# Reading a nanobody interface with TnpV, mutation by mutation

This site on TnpV, a protein from Bacillota, poses a mixed chemical problem. Its helices display leucines and a methionine alongside both acidic and basic side chains. A binder has to cover the greasy surface while accommodating charges of either sign.

The target sequence: MNNPNSPNLTYREIDGLLYPNLNISNKAKVDQQPLGRYGRMAMSYLRDNHPQRFQILLMQGILMETLHNAEQEALERMEQMTEQLLRLRPMPKTDDTLERTRHLNQIKSTAEELVLNDIVLKPR

The starting nanobody: EVQLVESGGGLVQPGGSLTLSCAASGSTDHILYMAWYRQAPGKKRELVAGIHILGDAKYADSVKGRFTISRDNAKNSVYLQMNSLRAEDTAVYYCAVRPRGDSGKYHWGQGTLVTVSS

This is the structural model for those sequences.
Amino acid sequence: MNNPNSPNLTYREIDGLLYPNLNISNKAKVDQQPLGRYGRMAMSYLRDNHPQRFQILLMQGILMETLHNAEQEALERMEQMTEQLLRLRPMPKTDDTLERTRHLNQIKSTAEELVLNDIVLKPR
Amino acid sequence: EVQLVESGGGLVQPGGSLTLSCAASGSTDHILYMAWYRQAPGKKRELVAGIHILGDAKYADSVKGRFTISRDNAKNSVYLQMNSLRAEDTAVYYCAVRPRGDSGKYHWGQGTLVTVSS
Repeated sequence: MNNPNSPNLTYREIDGLLYPNLNISNKAKVDQQPLGRYGRMAMSYLRDNHPQRFQILLMQGILMETLHNAEQEALERMEQMTEQLLRLRPMPKTDDTLERTRHLNQIKSTAEELVLNDIVLKPR
Repeated sequence: EVQLVESGGGLVQPGGSLTLSCAASGSTDHILYMAWYRQAPGKKRELVAGIHILGDAKYADSVKGRFTISRDNAKNSVYLQMNSLRAEDTAVYYCAVRPRGDSGKYHWGQGTLVTVSS
């Protein structure tokens, strides 16, 4: 049976199909700062799963810029998707603090899975 | 455990249209991604279109502008509107869904045949 990671060589994962090539360079102080969590995840993914691409970006001197752009996009999308998911599945009308907390955690976890699959863990 | 029921395939002339449907049932809470794949004889299965729970869609280049994916979260259903069909669109079309979770496992339908022939 076909594995989710191998729907043909061109389309191994649904989240890797037709990604925009819109990492706009911001070479100022952002490139010199340490990566945050999403940037580090993107780096590890690229290094571990696409080592030739990783080396090309490194040799071209744009690796850190590429990873910072991915991190910034992920942070923006996390905010956008959390808001959209809350509109789709509003906070329950209850006094039960645990139920409200579980709902918010589920919303944020869902947003993060979308961001990871669509932005962070993809070839660059 | 997720069950997928596909429908809508058939024989159509070039330039024609078809709508594929797929309904998911069972443990279907939080279906994060729904997609259509296709496999022509002698070829590898390829992604046609995918759509996530918030409605962002992605398409293979070969179908952009002709096919439209949509989903109905209340019915756990995904649809593929196929317009301007061509002979090269002939394939078995598979519904696929990925529930939320760290497994990353897709669940696949049985497939529905689309034949585009004059």

Numbering runs sequentially along each chain and follows no antibody scheme. All structures here are predicted, and every binding outcome is computed from them, not measured. Each step mutates the working design, the best nanobody up to that point.

## Step 1: p.Tyr106Phe

The binder's Tyr106, in the CDR3 loop, has no consistent contact with TnpV. Predicted binding strength for the p.Tyr106Phe variant seems about level with the working design, which stays as it is.

Phe106 finds no lasting partner either, although the binder shifts and its Arg100 gains a hydrogen bond to target Thr110. The tyrosine hydroxyl appears dispensable.

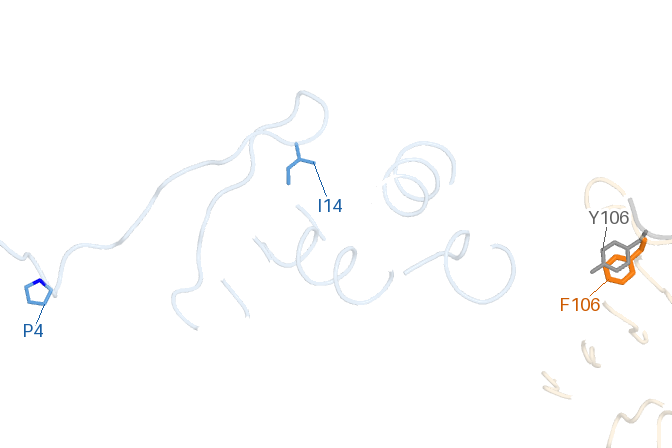
The p.Tyr106Phe mutation, with the old side chain in gray, the new one in orange, and target Pro4 and Ile14 in blue. The close-ups each come from a single predicted structure, whose polar contacts are dashed; the text follows the consensus of the predictions, so the two can differ.

## Step 2: p.His52Tyr

His52 in CDR2 rests against target Leu114. Per the model, p.His52Tyr probably impairs recognition of TnpV severely.

The variant cannot be placed reliably on the target, so its contacts are unknown. The larger ring may simply not fit.

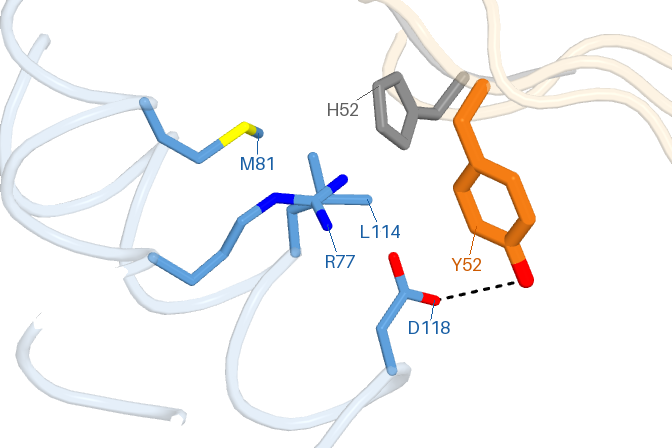
The p.His52Tyr mutation with target Arg77, Met81, Leu114 and Asp118.

## Step 3: p.Tyr33Trp and p.Lys105Asn

Tyr33 in CDR1 lies against target Leu114 and hydrogen-bonds to Asp118, while Lys105 in CDR3 has no regular partner. With both mutations, binding drops, per the model.

No dependable binding geometry emerges. Tryptophan adds bulk and lacks the bonding hydroxyl, a plausible cost, but the two mutations cannot be judged separately.

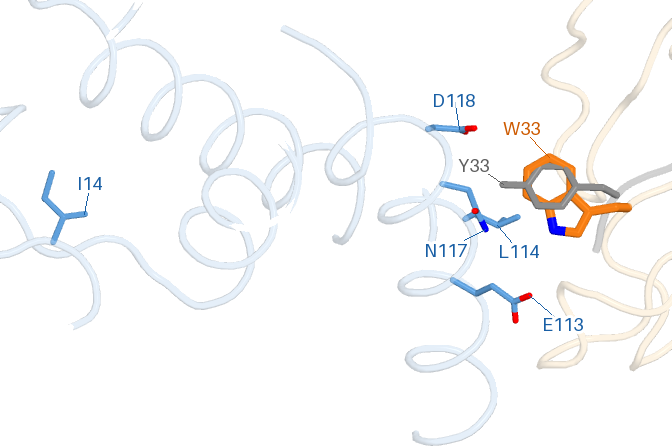
The p.Tyr33Trp mutation with target Glu113, Leu114, Asn117 and Asp118.

## Step 4: p.Leu32Ala and p.Tyr106Val

Leu32 in CDR1 nestles against target Glu113 and Leu114, whereas the binder's Tyr106 makes no stable contact. Relative to the working design, predicted binding deteriorates.

The variant's position on TnpV is uncertain. Alanine may be too short to replace leucine's packing, though an effect of Val106 cannot be excluded.

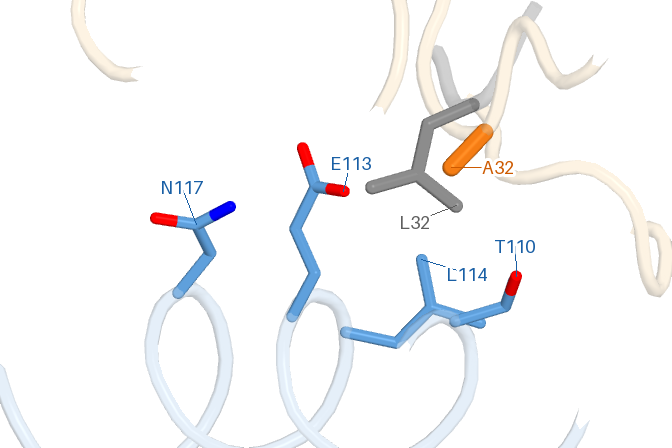
The p.Leu32Ala mutation with target Thr110, Glu113, Leu114 and Asn117.

## Step 5: p.His30Asn and p.Pro99His

His30 in CDR1 grazes target Arg89 and Gln106, and Pro99 in CDR3 brushes target Glu113. If both mutations were made, binding would be expected to improve, so the pair enters the working design.

Asn30 only skims Gln106, and His99 only skims Glu113. The binder shifts, its Tyr33 loses the hydrogen bond to target Asp118, and its Asp56 comes close to that same negative charge. These contacts do not explain the gain, though replacing proline might let CDR3 settle differently.

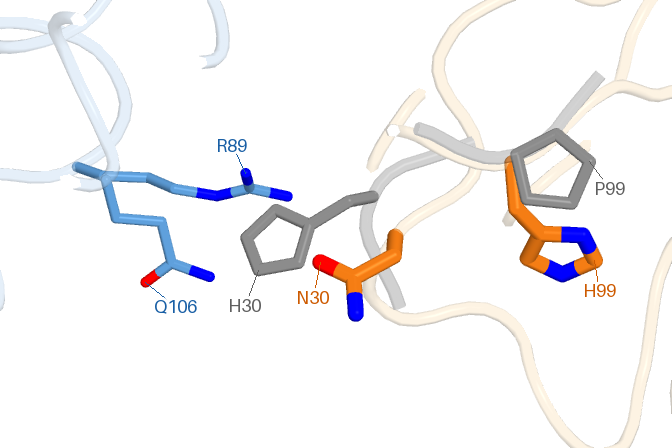
The p.His30Asn and p.Pro99His mutations with target Arg89 and Gln106.

## Step 6: p.Tyr33Arg

The binder's Tyr33 now sits against target Leu114 and Asn117, hydrogen-bonding to the latter. Modelled engagement of TnpV by the p.Tyr33Arg variant wanes.

Arg33 forms a salt bridge with target Asp118, and the binder's Asp56 no longer crowds that charge. Both look helpful, which suggests that tyrosine's packing is worth more than the improved electrostatics.

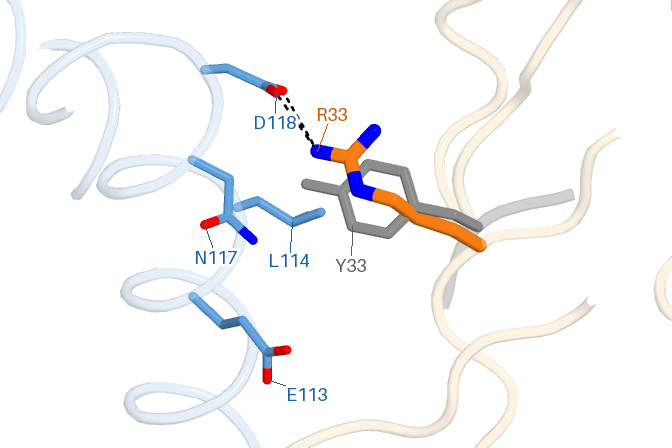
The p.Tyr33Arg mutation with target Glu113, Leu114, Asn117 and Asp118.

## Step 7: p.Arg100Glu

Arg100 in CDR3 leans on target Gln106 and Thr110. Computed binding strength for the p.Arg100Glu variant seems higher than for the working design, and the mutation is carried forward.

Glu100 keeps the packing against Thr110, hydrogen-bonds to it, and forms a salt bridge with target Arg89. Reversing the charge likely turns a nearby positive group into a partner.

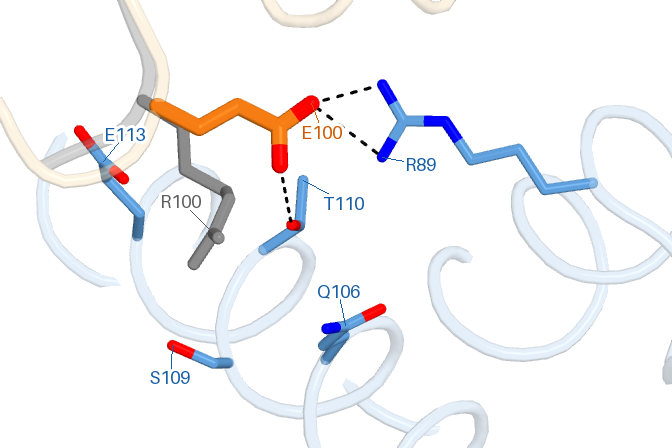
The p.Arg100Glu mutation with target Arg89, Gln106 and Thr110.

## Step 8: p.Asp56Tyr

Asp56 in CDR2 forms a salt bridge with target Arg77. Per the model, p.Asp56Tyr probably impairs recognition.

Tyr56 makes only glancing contact with target Asp118. The neutral ring apparently offers little in exchange for the lost ion pair.

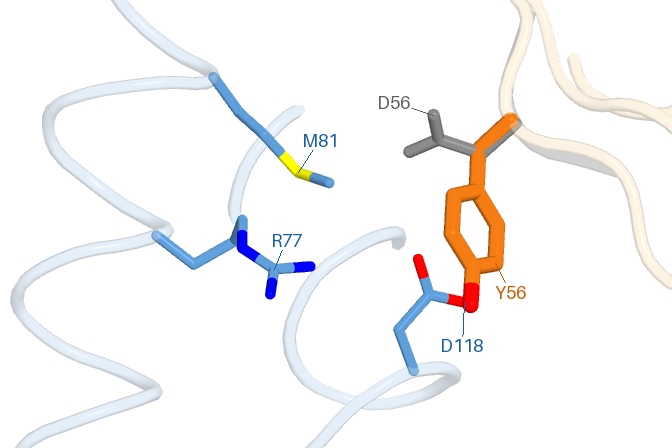
The p.Asp56Tyr mutation with target Arg77, Met81 and Asp118.

## Step 9: p.Ile53Glu and p.Ser103Thr

Ile53 in CDR2 presses against target Leu88, and Ser103 in CDR3 lightly touches target Glu113. With these mutations, binding drops sharply, per the model.

Glu53 pairs with target Arg89, while Thr103 stays at the fringe of Glu113. Putting a charge beside a leucine is probably costly, especially when Arg89 already has a partner in the working design. Thr103 may share the blame.

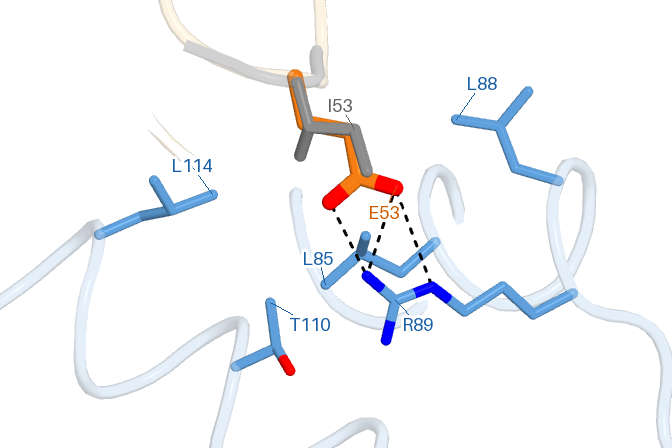
The p.Ile53Glu mutation with target Leu85, Leu88 and Arg89.

## Step 10: p.Lys58Glu and p.Arg98Asn

Lys58 in CDR2 forms a salt bridge with target Asp118, and Arg98 in CDR3 just reaches target Glu113 and Asn117. Relative to the working design, computed binding deteriorates.

Glu58 pairs with target Lys122 instead, and Asn98 has no persistent contact. The binder's Tyr33 also loses its hold on target Leu114 and Asn117. That indirect loss may outweigh the new salt bridge, whichever mutation causes it.

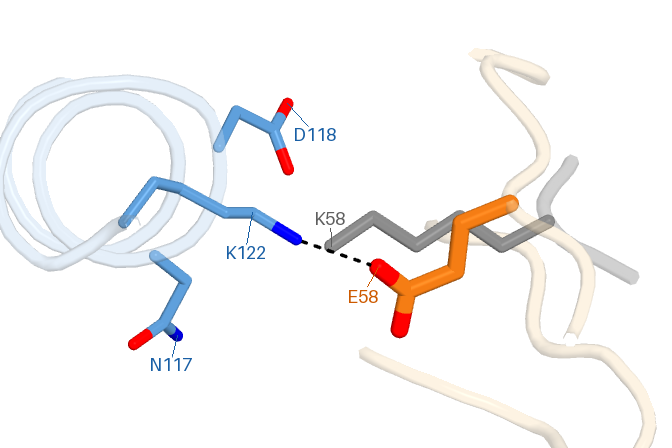
The p.Lys58Glu mutation with target Asn117, Asp118 and Lys122.

## Step 11: p.Arg98Tyr and p.His99Tyr

In CDR3, Arg98 and His99 both brush target Glu113, and Arg98 also grazes Asn117. If both became tyrosine, binding would probably be compromised, the model predicts.

Tyr98 gains a hydrogen bond to Glu113, but the binder's Tyr33 loses its hydrogen bond to target Asn117, and Lys58 parts from target Asp118. Two adjacent bulky rings may disturb the surrounding fit.

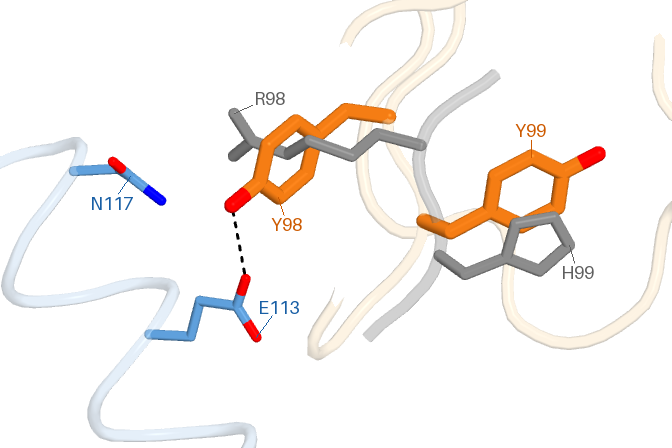
The p.Arg98Tyr and p.His99Tyr mutations with target Glu113 and Asn117.

## Step 12: p.Ile53Leu and p.Glu100Asp

The binder's Ile53 contacts target Leu88, while its Glu100 holds target Arg89 and Thr110. Predicted engagement by this variant wanes.

Leu53 touches both Leu85 and Leu88 on TnpV, and Asp100 keeps the same kinds of interaction as glutamate. The contacts leave the decline unexplained, although altered branching or a shorter acid could worsen their geometry.

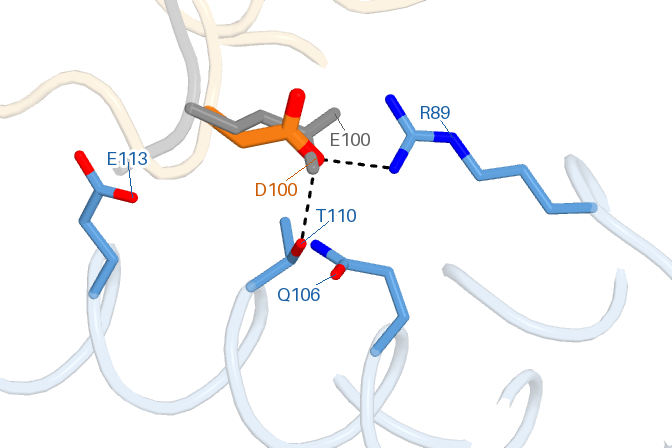
The p.Glu100Asp mutation with target Arg89, Gln106, Thr110 and Glu113.

## Step 13: p.Lys58Asn and p.Gly101Arg

The binder's Lys58 pairs with target Asp118, and Gly101 in CDR3 makes a backbone hydrogen bond to target Glu113. Modelled binding strength for this variant seems lower than for the working design.

Asn58 has no settled partner. Arg101 keeps the backbone bond and adds a hydrogen bond to target Thr110. The cost could lie in the missing salt bridge, the loss of glycine's flexibility, or both.

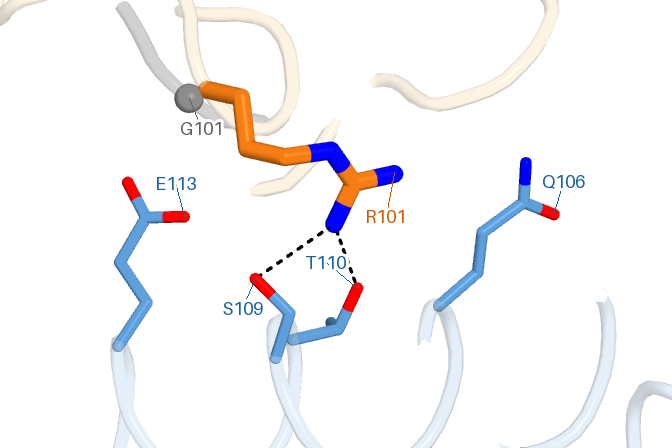
The p.Gly101Arg mutation with target Gln106, Ser109, Thr110 and Glu113.

## Step 14: p.Leu54Glu and p.Ser103His

Leu54 in CDR2 tucks among target Met81, Gln84, Leu85 and Leu114, while the binder's Ser103 skims target Glu113. Per the model, these mutations probably impair recognition severely.

The prediction yields no trustworthy arrangement of the complex. Burying a carboxylate in this largely nonpolar patch is the likeliest problem, though His103 is not tested alone.

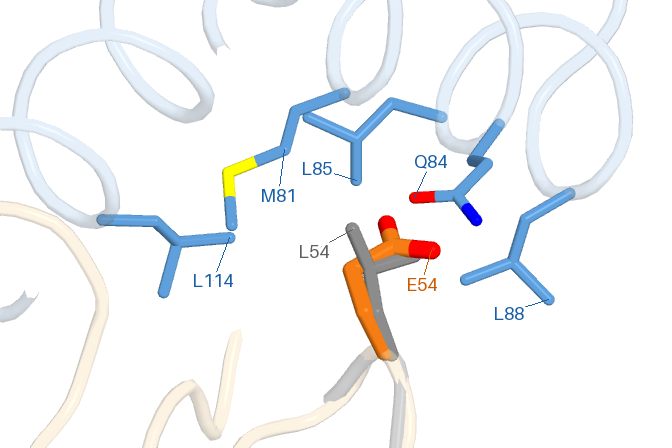
The p.Leu54Glu mutation, with the variant laid onto the earlier design's pose, beside target Met81, Gln84, Leu85, Leu88 and Leu114.

## Step 15: p.Leu32Val and p.Glu100Gln

The binder's Leu32 lies against target Glu113 and Leu114, and its Glu100 bonds with target Arg89 and Thr110. With both replaced, binding falls steeply, per the model.

Val32 scarcely reaches Thr110 and Glu113. Gln100 still rests on Thr110 but lacks both the salt bridge and the hydrogen bond. The binder's Tyr33 disengages from target Leu114 and Asn117, while its Asn30 gains a hydrogen bond to target Gln106. Reduced packing and the missing charge plausibly both contribute.

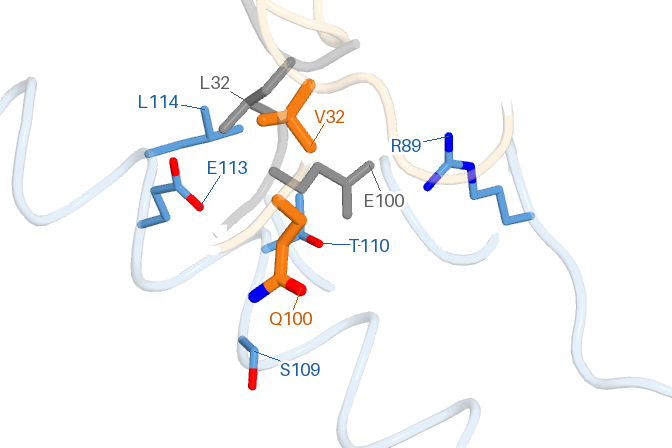
The p.Glu100Gln and p.Leu32Val mutations with target Arg89, Thr110, Glu113 and Leu114.

## Step 16: p.His52Asn and p.Arg98Asn

The binder's His52 sits against target Leu114, and its Arg98 lightly contacts target Glu113 and Asn117. Relative to the working design, predicted binding improves, and both mutations are kept.

Asn52 retains the Leu114 contact and hydrogen-bonds to target Asp118, while Asn98 has no consistent partner. The binder's Tyr33 now also packs against Asp118, and its Ser103 bonds to Glu113 through both backbone and side chain. Tyr33's hydrogen bond to Asn117 and Lys58's salt bridge disappear.

A compact polar residue may suit position 52, consistent with tyrosine's poor showing there. The credit stays with the pair, however, because neither mutation is tested alone.

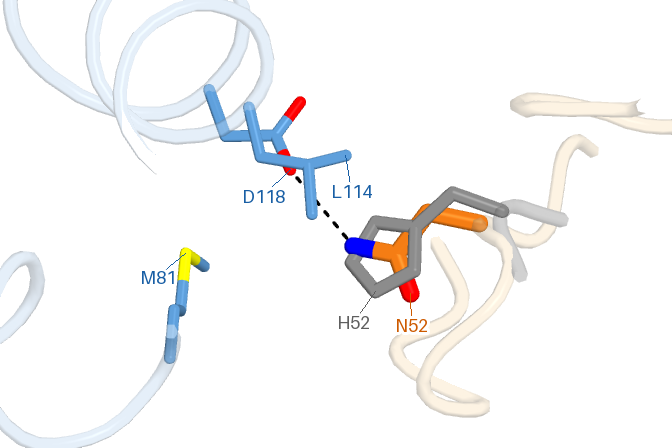
The p.His52Asn mutation with target Met81, Leu114 and Asp118.

## The resulting design

The best design overall carries p.His30Asn, p.His52Asn, p.Arg98Asn, p.Pro99His and p.Arg100Glu. Its predicted binding is far better than that of the start, and its interface is modelled with moderate confidence.

Its sequence: EVQLVESGGGLVQPGGSLTLSCAASGSTDNILYMAWYRQAPGKKRELVAGINILGDAKYADSVKGRFTISRDNAKNSVYLQMNSLRAEDTAVYYCAVNHEGDSGKYHWGQGTLVTVSS

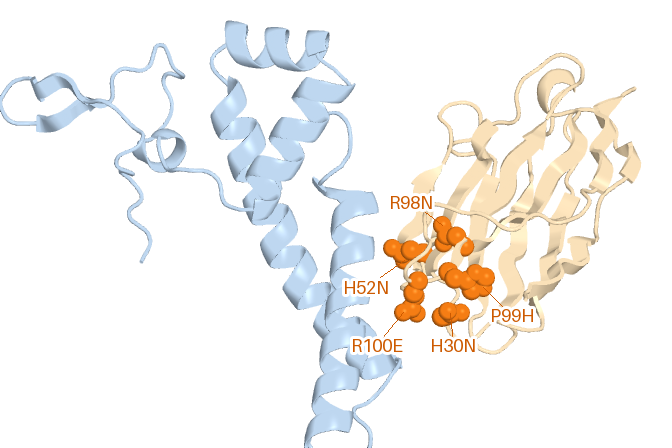
The whole final complex, with TnpV in pale blue, the binder in pale orange, and side chains that differ from the start as orange spheres.

## What TnpV wants from a binder

The predictions favor a nonpolar core. Binder Leu54 fills the patch around target Met81, Leu85 and Leu114, while binder Ile53 covers target Leu88. In CDR1, Leu32 and Tyr33 also close around Leu114.

Around that core, they favor matched polar partners: Asp56 for target Arg77, Glu100 for target Arg89 and Thr110, and a compact Asn52 for target Asp118. In CDR3, the small Gly101 and Ser103 supply hydrogen bonds to target Glu113.

They disfavor a large ring at binder position 52, arginine at 33 and tyrosine at 56. Paired mutations also argue, less directly, against acids at 53 or 54, shorter side chains at 32, and a shortened or neutral replacement for Glu100. Above all, the predictions warn against buying a new salt bridge at the price of hydrophobic packing.